Scientist: The target is the ABC transporter ATP-binding/permease protein from Mucisphaera calidilacus.

Target sequence: MQISLMMVKADGSRREFPVEGQRVVVGRAGGCDLRIPVASVSRRHCLIEVSDDGLRLRDLGSSNGTFRNGTRVEEATLDAGDHIEIGPVTFRVLVNGQPDDGQPVITVIPQDQHATSGNDLKA

Starting minibinder sequence: GPNEVEIYEYEGDPDATDEEFRWFIEYMTGKPIKSMVKIKDDKNMVLYFVIFEDGSKALVIFRKVQ

The two are predicted to dock like this:
């Protein structure tokens, strides 16, 4: 399963950040896996995690909150196409390169048995 | 005019890299950067002169905050 976070800029252009490994810490501090370098983002802001139950988002006690699809969350399941807002930046979740402007979601990864195990975590 | 230099100011993490600030500038302006030159980097700020691919120019200031 390949996961990436895509930035959608105001002009519609896109930039993609691949998620490597099973955990991505997002924050402004130099230990984070994805660093947003401005004060409105907490040092350790949120966590994106691949688990047996799928892809999850967890706020790490941020000052300004973590938002999924416009709603503040403490913890939530993420699906392909979801939007995550962290400070001034919004990312779109891509799973195996989807969504891509209406292209089908391709499930080549055995997440697959999906709800009960994110079982391809044996790498 | 077409030779005007826009000024952008942000509060930046003191330990952020030039590349991290670069993608942030591109995100916030919506403009791909053609060139970026660091003019100043001291304990109080980082200052860049930026030319975007559309030919527009900016001075971008990141005040370093705790």
């Amino acid at each position: 399963m390949q996961i990436s976070l895509m930035m959608v800029k105001a002009d519609g252009s896109r930039r993609e950040f691949p998620v490597e490994g099973q955990r991505v810490v997002v924050g402004r501090a130099g230990g984070c896996d994805l660093r947003i370098p401005v004060a409105s983002v907490s040092r350790r802001h949120c966590l994106i995690e691949v688990s047996d139950d799928g892809l999850r988002l967890r706020d790490l006690g941020s000052s300004n909150g973590t938002f999924r699809n416009g709603t503040r969350v403490e913890e939530a399941t993420l699906d392909a196409g979801d939007h995550i807002e962290i400070g001034p930046v919004t990312f779109r979740v891509l799973v195996n390169g989807q969504p891509d402007d209406g292209q089908p979601v391709i499930t080549v990864i055995p997440q697959d048995q999906h709800a009960t195990s994110g079982n391809d975590l044996k790498a | 005019g077409p030779n005007e230099v826009e000024i952008y100011e942000y509060e930046g993490d003191p330990d952020a890299t030039d590349e991290e600030f670069r993608w942030f500038i591109e995100y916030m302006t919506g403009k791909p950067i053609k060139s970026m030159v660091k003019i100043k980097d001291d304990k109080n700020m980082v200052l860049y002169f930026v030319i975007f691919e559309d030919g527009s120019k900016a001075l971008v200031i990141f005040r370093k905050v705790q």

All structures and binding outcomes here are computed predictions, with no measurements behind them.

What happens with Asp13Glu and Val65Ile, both in binder loops?

Colleague: Predicted affinity increases. Glu13 keeps the backbone hydrogen bond to target Pro37 and the salt bridge to Arg28, but pairs with Arg43 instead of Arg35, perhaps through its longer reach. Binder Asp15 now bridges to Arg35, and binder Ala16 meets Pro37. Ile65 adds target Arg28 to valine's contact with Ala39. This variant becomes the template, the design that further substitutions build on.

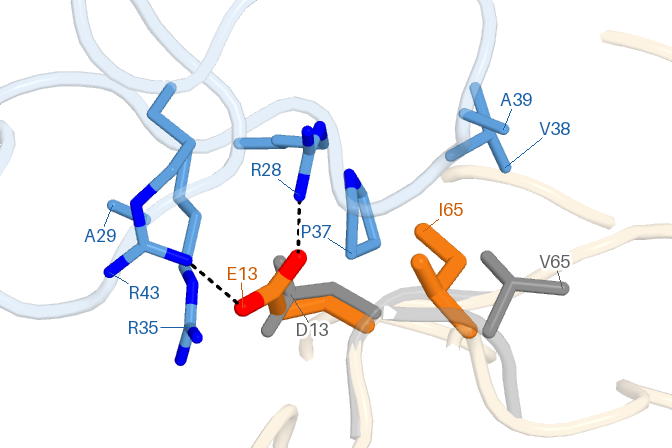
Asp13Glu and Val65Ile near target Arg28, Arg35, Ala39 and Arg43, with old side chains gray, new ones orange and target residues blue. Only one of the repeated predictions is pictured each time, with dashes for its possible hydrogen bonds; a bond that most other predictions lack is treated as absent in the text.

Scientist: What about Glu13Tyr and Ala16Trp in the loop, with Glu20Asp and Trp23Asp in the helix?

Colleague: That variant underperforms in silico. Tyr13 gains packing and hydrogen bonds but gives up the salt bridges to target Arg28 and Arg43. Trp16 stays on target Pro37, while both new aspartates pair with target Arg15. The binder shifts, and its Glu11 loses a backbone hydrogen bond to target Ala39. The new contacts apparently fail to compensate.

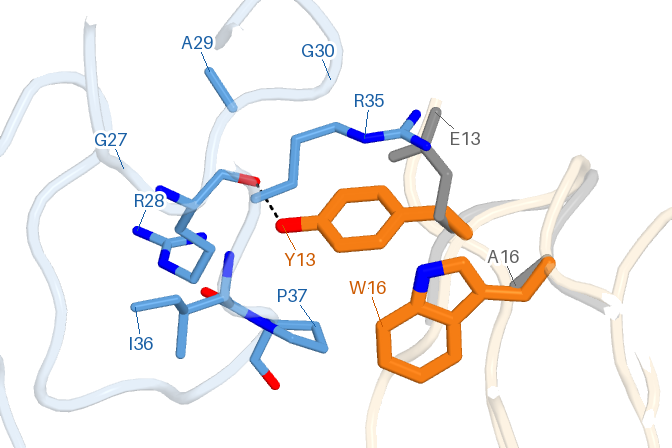
Glu13Tyr and Ala16Trp beside target Arg28, Arg35, Ile36 and Pro37.

Scientist: And Tyr10Met and Glu11Arg in the first strand, plus Glu20Ala and Glu26Arg in the helix?

Colleague: Predicted affinity decreases sharply, and no reliable binding arrangement emerges. In the template, Glu20 pairs with target Arg35 and Glu26 with target Lys9. Removing acids and adding arginines probably suits this positive surface poorly.

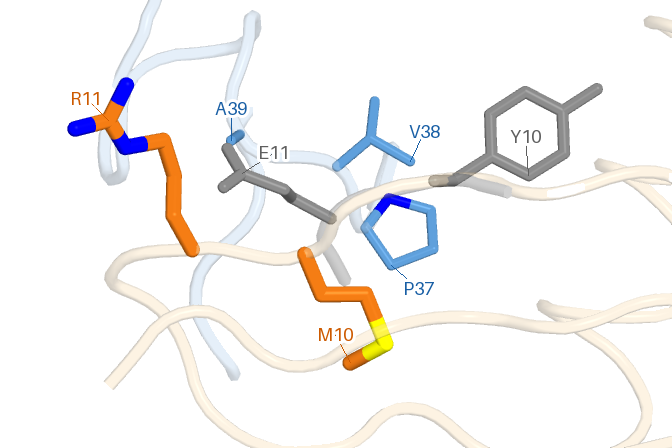
Glu11Arg and Tyr10Met, overlaid on the template's pose, near target Pro37, Val38 and Ala39.

Scientist: How do Glu13Lys, Asp15Glu, Ala16Glu and Glu26Asp fare?

Colleague: The predicted effect is strongly negative. The binder cannot be placed with confidence, so the new contacts are unknown. Lys13 would bring positive charge toward target Arg28 and Arg43, a plausible cause, though the other substitutions may contribute.

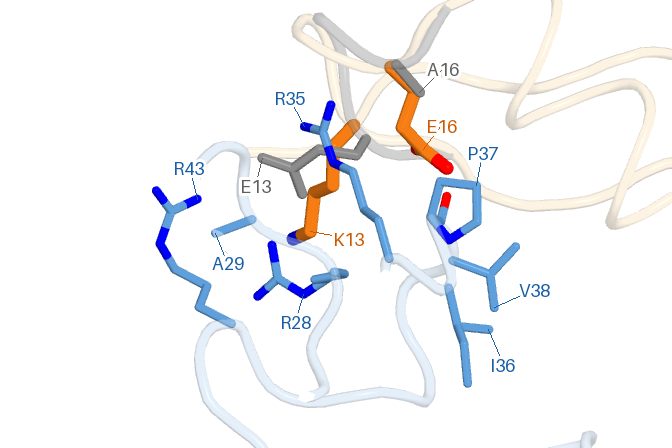
Glu13Lys and Ala16Glu on the template's pose, with target Arg28, Arg35, Pro37 and Arg43.

Scientist: Take Glu13Ala, Tyr27Phe in the helix, Gly30Met in the following loop and Phe62Val in the fourth strand.

Colleague: Together they are expected to reduce affinity greatly, with no dependable model of the complex. Ala13 cannot form glutamate's salt bridges, and Phe27 lacks the hydroxyl that bonds to the backbone of target Thr90. Binder Gly30 and Phe62 only graze the target in the template.

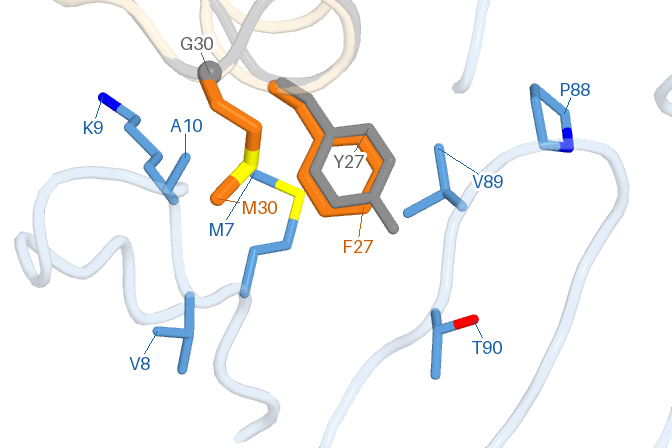
Tyr27Phe and Gly30Met on the template's pose, near target Met7, Ala10, Val89 and Thr90.

Scientist: What do Phe21Val and Phe24Met do in the helix?

Colleague: Predicted affinity decreases. The smaller Val21 loses phenylalanine's contact with target Pro37. Phe24 lies against target Ile36, Val38 and Pro88, whereas Met24 meets Val38 and Val89 in a shifted complex. Aromatic rings may fill this nonpolar patch better.

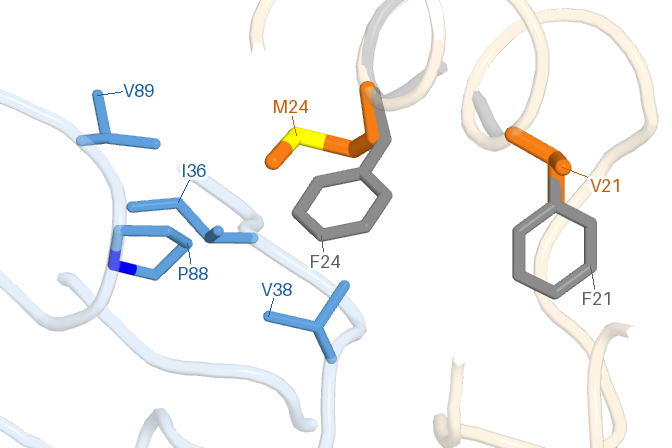
Phe24Met and Phe21Val with target Ile36, Val38, Pro88 and Val89.

Scientist: And Glu13Asp with Phe24Tyr?

Colleague: The predicted effect is negative. Asp13 switches from target Arg43 back to Arg35, binder Asp15 loses its bridge to Arg35, and binder Ala16 leaves target Pro37. Tyr24 still touches target Val38 and Pro88. This reversal suggests that glutamate shares out the arginines better, although the tyrosine's effect is not separated.

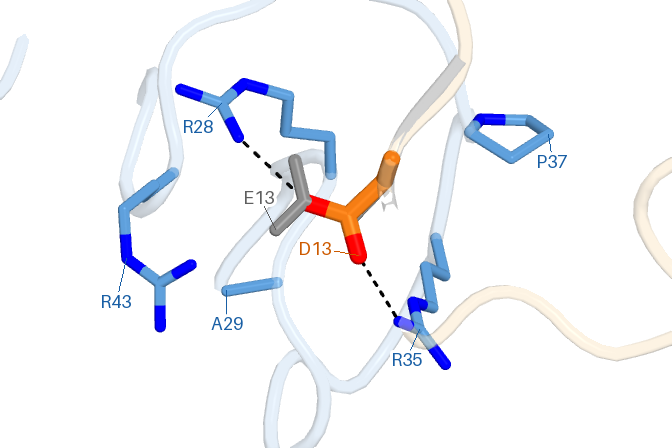
Glu13Asp among target Arg28, Arg35, Pro37 and Arg43.

Scientist: What about Ala16Lys in the loop and Met28Lys in the helix?

Colleague: They underperform badly in silico, leaving the binder's position uncertain. The template's Ala16 and Met28 rest against target Pro37 and Pro88, respectively. Lysines would put charge at both nonpolar contacts, on an already positive face.

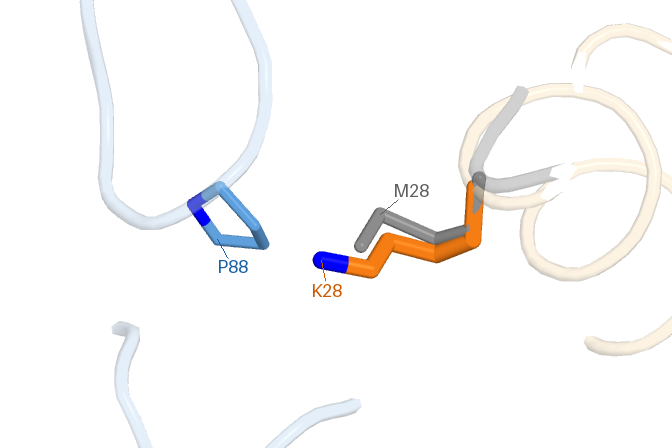
Met28Lys on the template's pose, beside target Pro88.

Scientist: How about Tyr27Leu and Ile65Thr?

Colleague: The pair is expected to reduce affinity. The binder shifts, with Leu27 keeping target Met7 and Val89 but losing the hydrogen bond to Thr90. The smaller, polar Thr65 no longer holds against target Arg28 and Ala39. That lost packing may matter, but neither substitution is isolated.

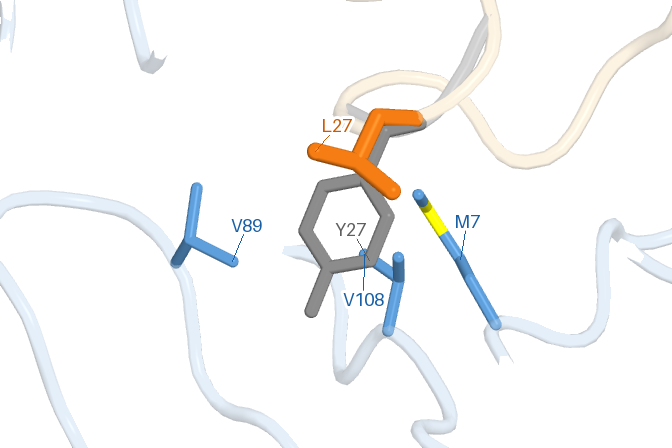
Tyr27Leu with target Met7, Val89 and Val108.

Scientist: And Asp15Leu with Tyr27Trp?

Colleague: Predicted affinity decreases steeply, and no trustworthy complex results. Leu15 cannot replace the salt bridge to target Arg35, and tryptophan may be too bulky where tyrosine sits against target Met7 and Val89.

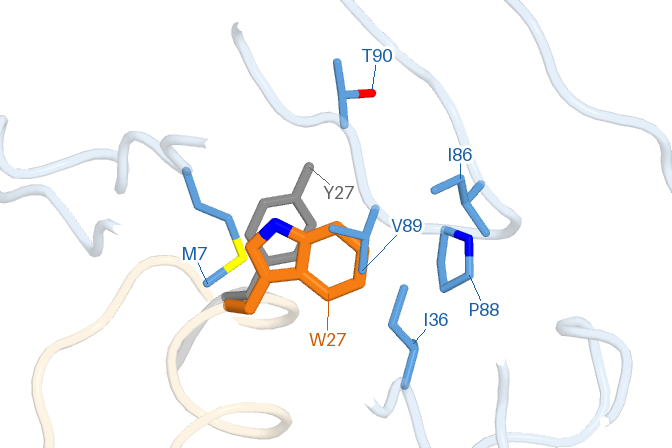
Tyr27Trp on the template's pose, near target Met7, Val89 and Thr90.

Scientist: What follows from Glu20Arg and Phe24Leu?

Colleague: A large negative effect is predicted, with the binding geometry unresolved. Arg20 would face target Arg35 with a like charge where the template has a salt bridge. Leu24 may also cover less of target Ile36, Val38 and Pro88 than the ring does.

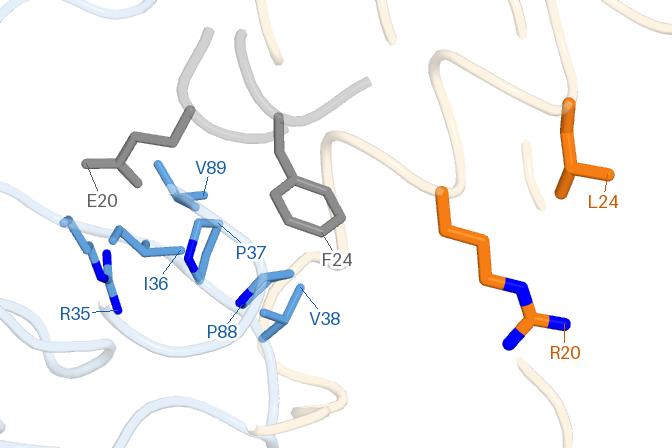
Phe24Leu and Glu20Arg on the template's pose, with target Arg35, Ile36, Val38 and Pro88.

Scientist: What about Tyr10Trp with Glu20Asp?

Colleague: This variant outperforms the template in silico and replaces it. Trp10, like tyrosine, only brushes target Val38. Asp20 keeps the salt bridge to target Arg35 while its packing moves from Arg35 to Pro37. Binder Phe24 also gains Pro37, and binder Ala16 loses it. The shorter acid may seat the helix better, but either substitution could be responsible.

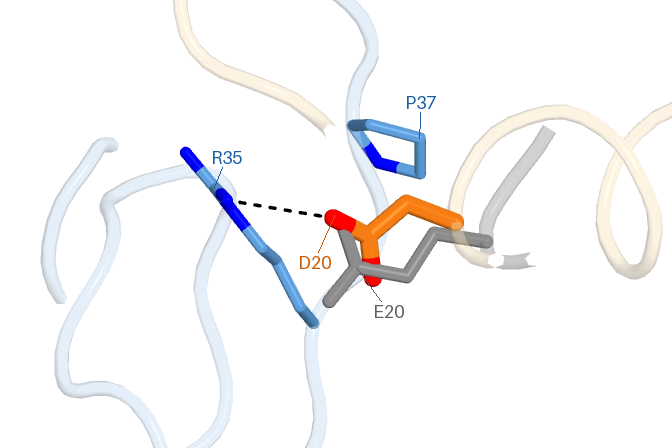
Glu20Asp beside target Arg35 and Pro37.

Scientist: On that template, how do Glu13Lys and Ala16Tyr fare?

Colleague: They are expected to reduce affinity substantially. Lys13 loses the bridges to target Arg28 and Arg43 and the backbone bond to Pro37. The binder docks differently, with Tyr16 reaching target Asp120 and Leu121. Charge repulsion may be what displaces the loop.

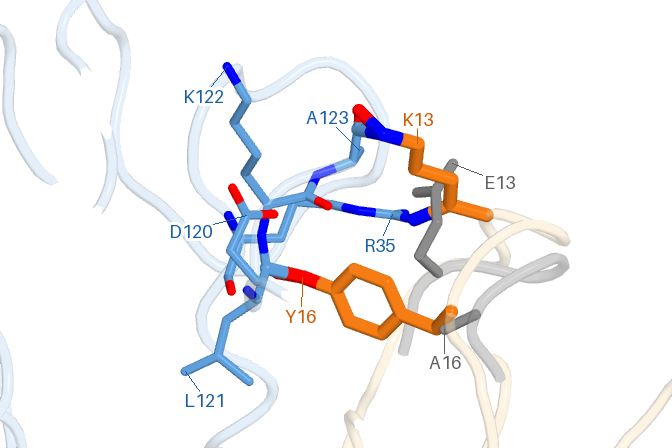
Glu13Lys and Ala16Tyr with target Arg35, Asp120 and Leu121.

Scientist: And Glu13Tyr with Ala16Val?

Colleague: The predicted effect is very negative, and there is no reliable placement to inspect. Neutral tyrosine cannot supply glutamate's salt bridges, again suggesting a need for an acid. Valine adds bulk where alanine lies lightly against target Arg35 and Pro37.

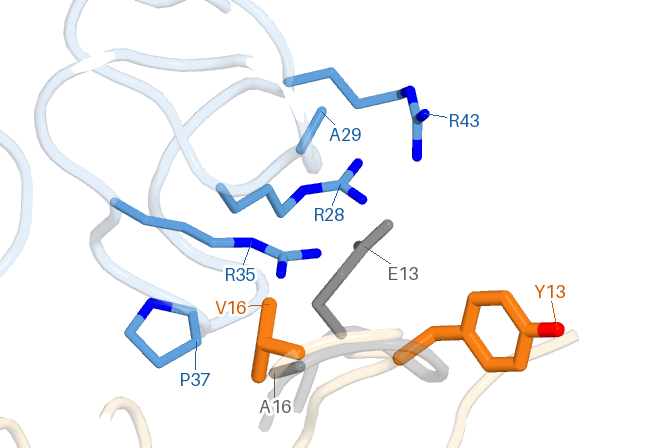
Glu13Tyr and Ala16Val on the template's pose, near target Arg28, Arg35, Pro37 and Arg43.

Scientist: Suppose Ala16Val comes with Asp20Tyr instead.

Colleague: Predicted affinity again decreases sharply, without a credible complex. Tyr20 removes an acid paired with target Arg35. Since both variants contain Val16, its effect cannot be told apart from the lost charges.

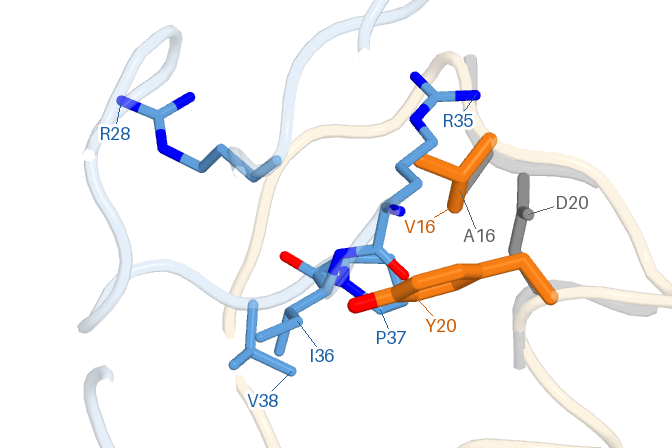
Asp20Tyr and Ala16Val on the template's pose, near target Arg35 and Pro37.

Scientist: What about Glu13Asp, Ala16Ile, Gly30Asn and, in the third strand, Ile51Glu?

Colleague: That variant underperforms by a wide margin in silico, and its position is undetermined. Contacts explain little, since position 13 stays acidic and the other sites touch the target lightly at most. A charge replacing Ile51 might disturb the binder's own fold.

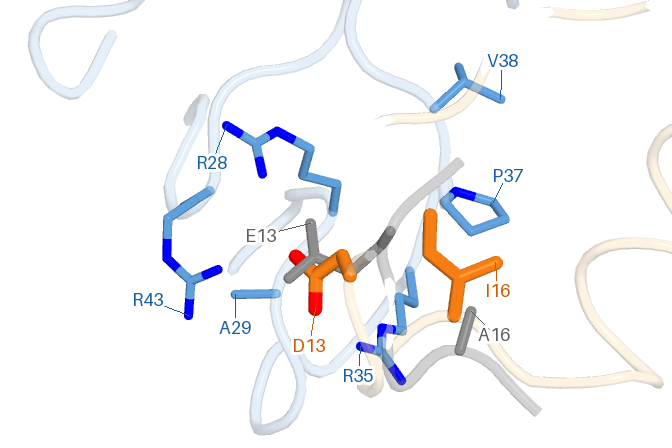
Glu13Asp and Ala16Ile on the template's pose, with target Arg28, Arg35, Pro37 and Arg43.

Scientist: And Ile7Pro and Gly12Ala in the first strand, Tyr27Ile in the helix and Pro32Ser in the loop after it?

Colleague: These are expected to enhance affinity and are all carried forward. Ser32 hydrogen-bonds to target Asp11, which proline only skims. Ile27 keeps target Met7 and Val89 while giving up Lys9 and the Thr90 bond, so that bond appears dispensable. Pro7 makes no lasting contact, and Ala12 only light ones. As the binder shifts, its Ala16 regains packing against target Pro37, while its Glu13 and Asp20 lose theirs. No single substitution can take the credit.

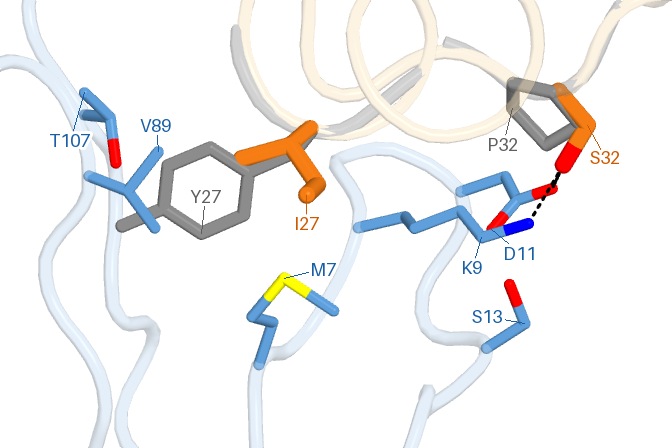
Tyr27Ile and Pro32Ser with target Met7, Lys9, Asp11 and Val89.

Scientist: Which design is best overall?

Colleague: That one, with predicted affinity far above the start. It carries Ile7Pro, Tyr10Trp, Gly12Ala, Asp13Glu, Glu20Asp, Tyr27Ile, Pro32Ser and Val65Ile.

Its sequence is: GPNEVEPYEWEAEPDATDEDFRWFIEIMTGKSIKSMVKIKDDKNMVLYFVIFEDGSKALVIFRKIQ

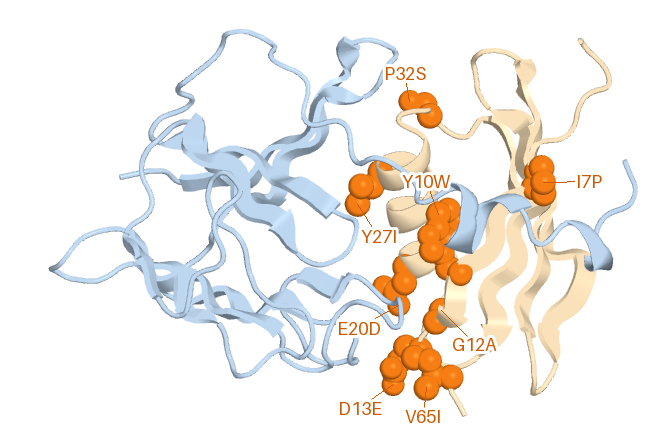
The whole final complex, with the target pale blue, the binder pale orange and side chains that differ from the start as orange spheres.

Scientist: So what does this target want from a binder?

Colleague: The predictions favor acids facing its basic residues: binder Glu13 for target Arg28 and Arg43, Asp15 and Asp20 for target Arg35, and Glu26 for target Lys9 and Arg15. Backbone hydrogen bonds join binder positions 11, 13 and 30 to target Ala39, Pro37 and Ala10, respectively, and Ser32 offers a hydroxyl to target Asp11.

They also favor nonpolar cover. The binder's aromatic Trp10, Phe21, Trp23 and Phe24 spread over the target patch around Ile36, Pro37 and Val38. Ile27 meets target Met7 and Val89, Met28 meets target Pro88, and Ile65 lies against target Arg28 and Ala39.

Because the substitutions come in groups, the cautions are inferences. The predictions disfavor removing or reversing the interface acids, putting charge at binder position 28, replacing the helix's phenylalanines at 21 and 24, and enlarging Ala16.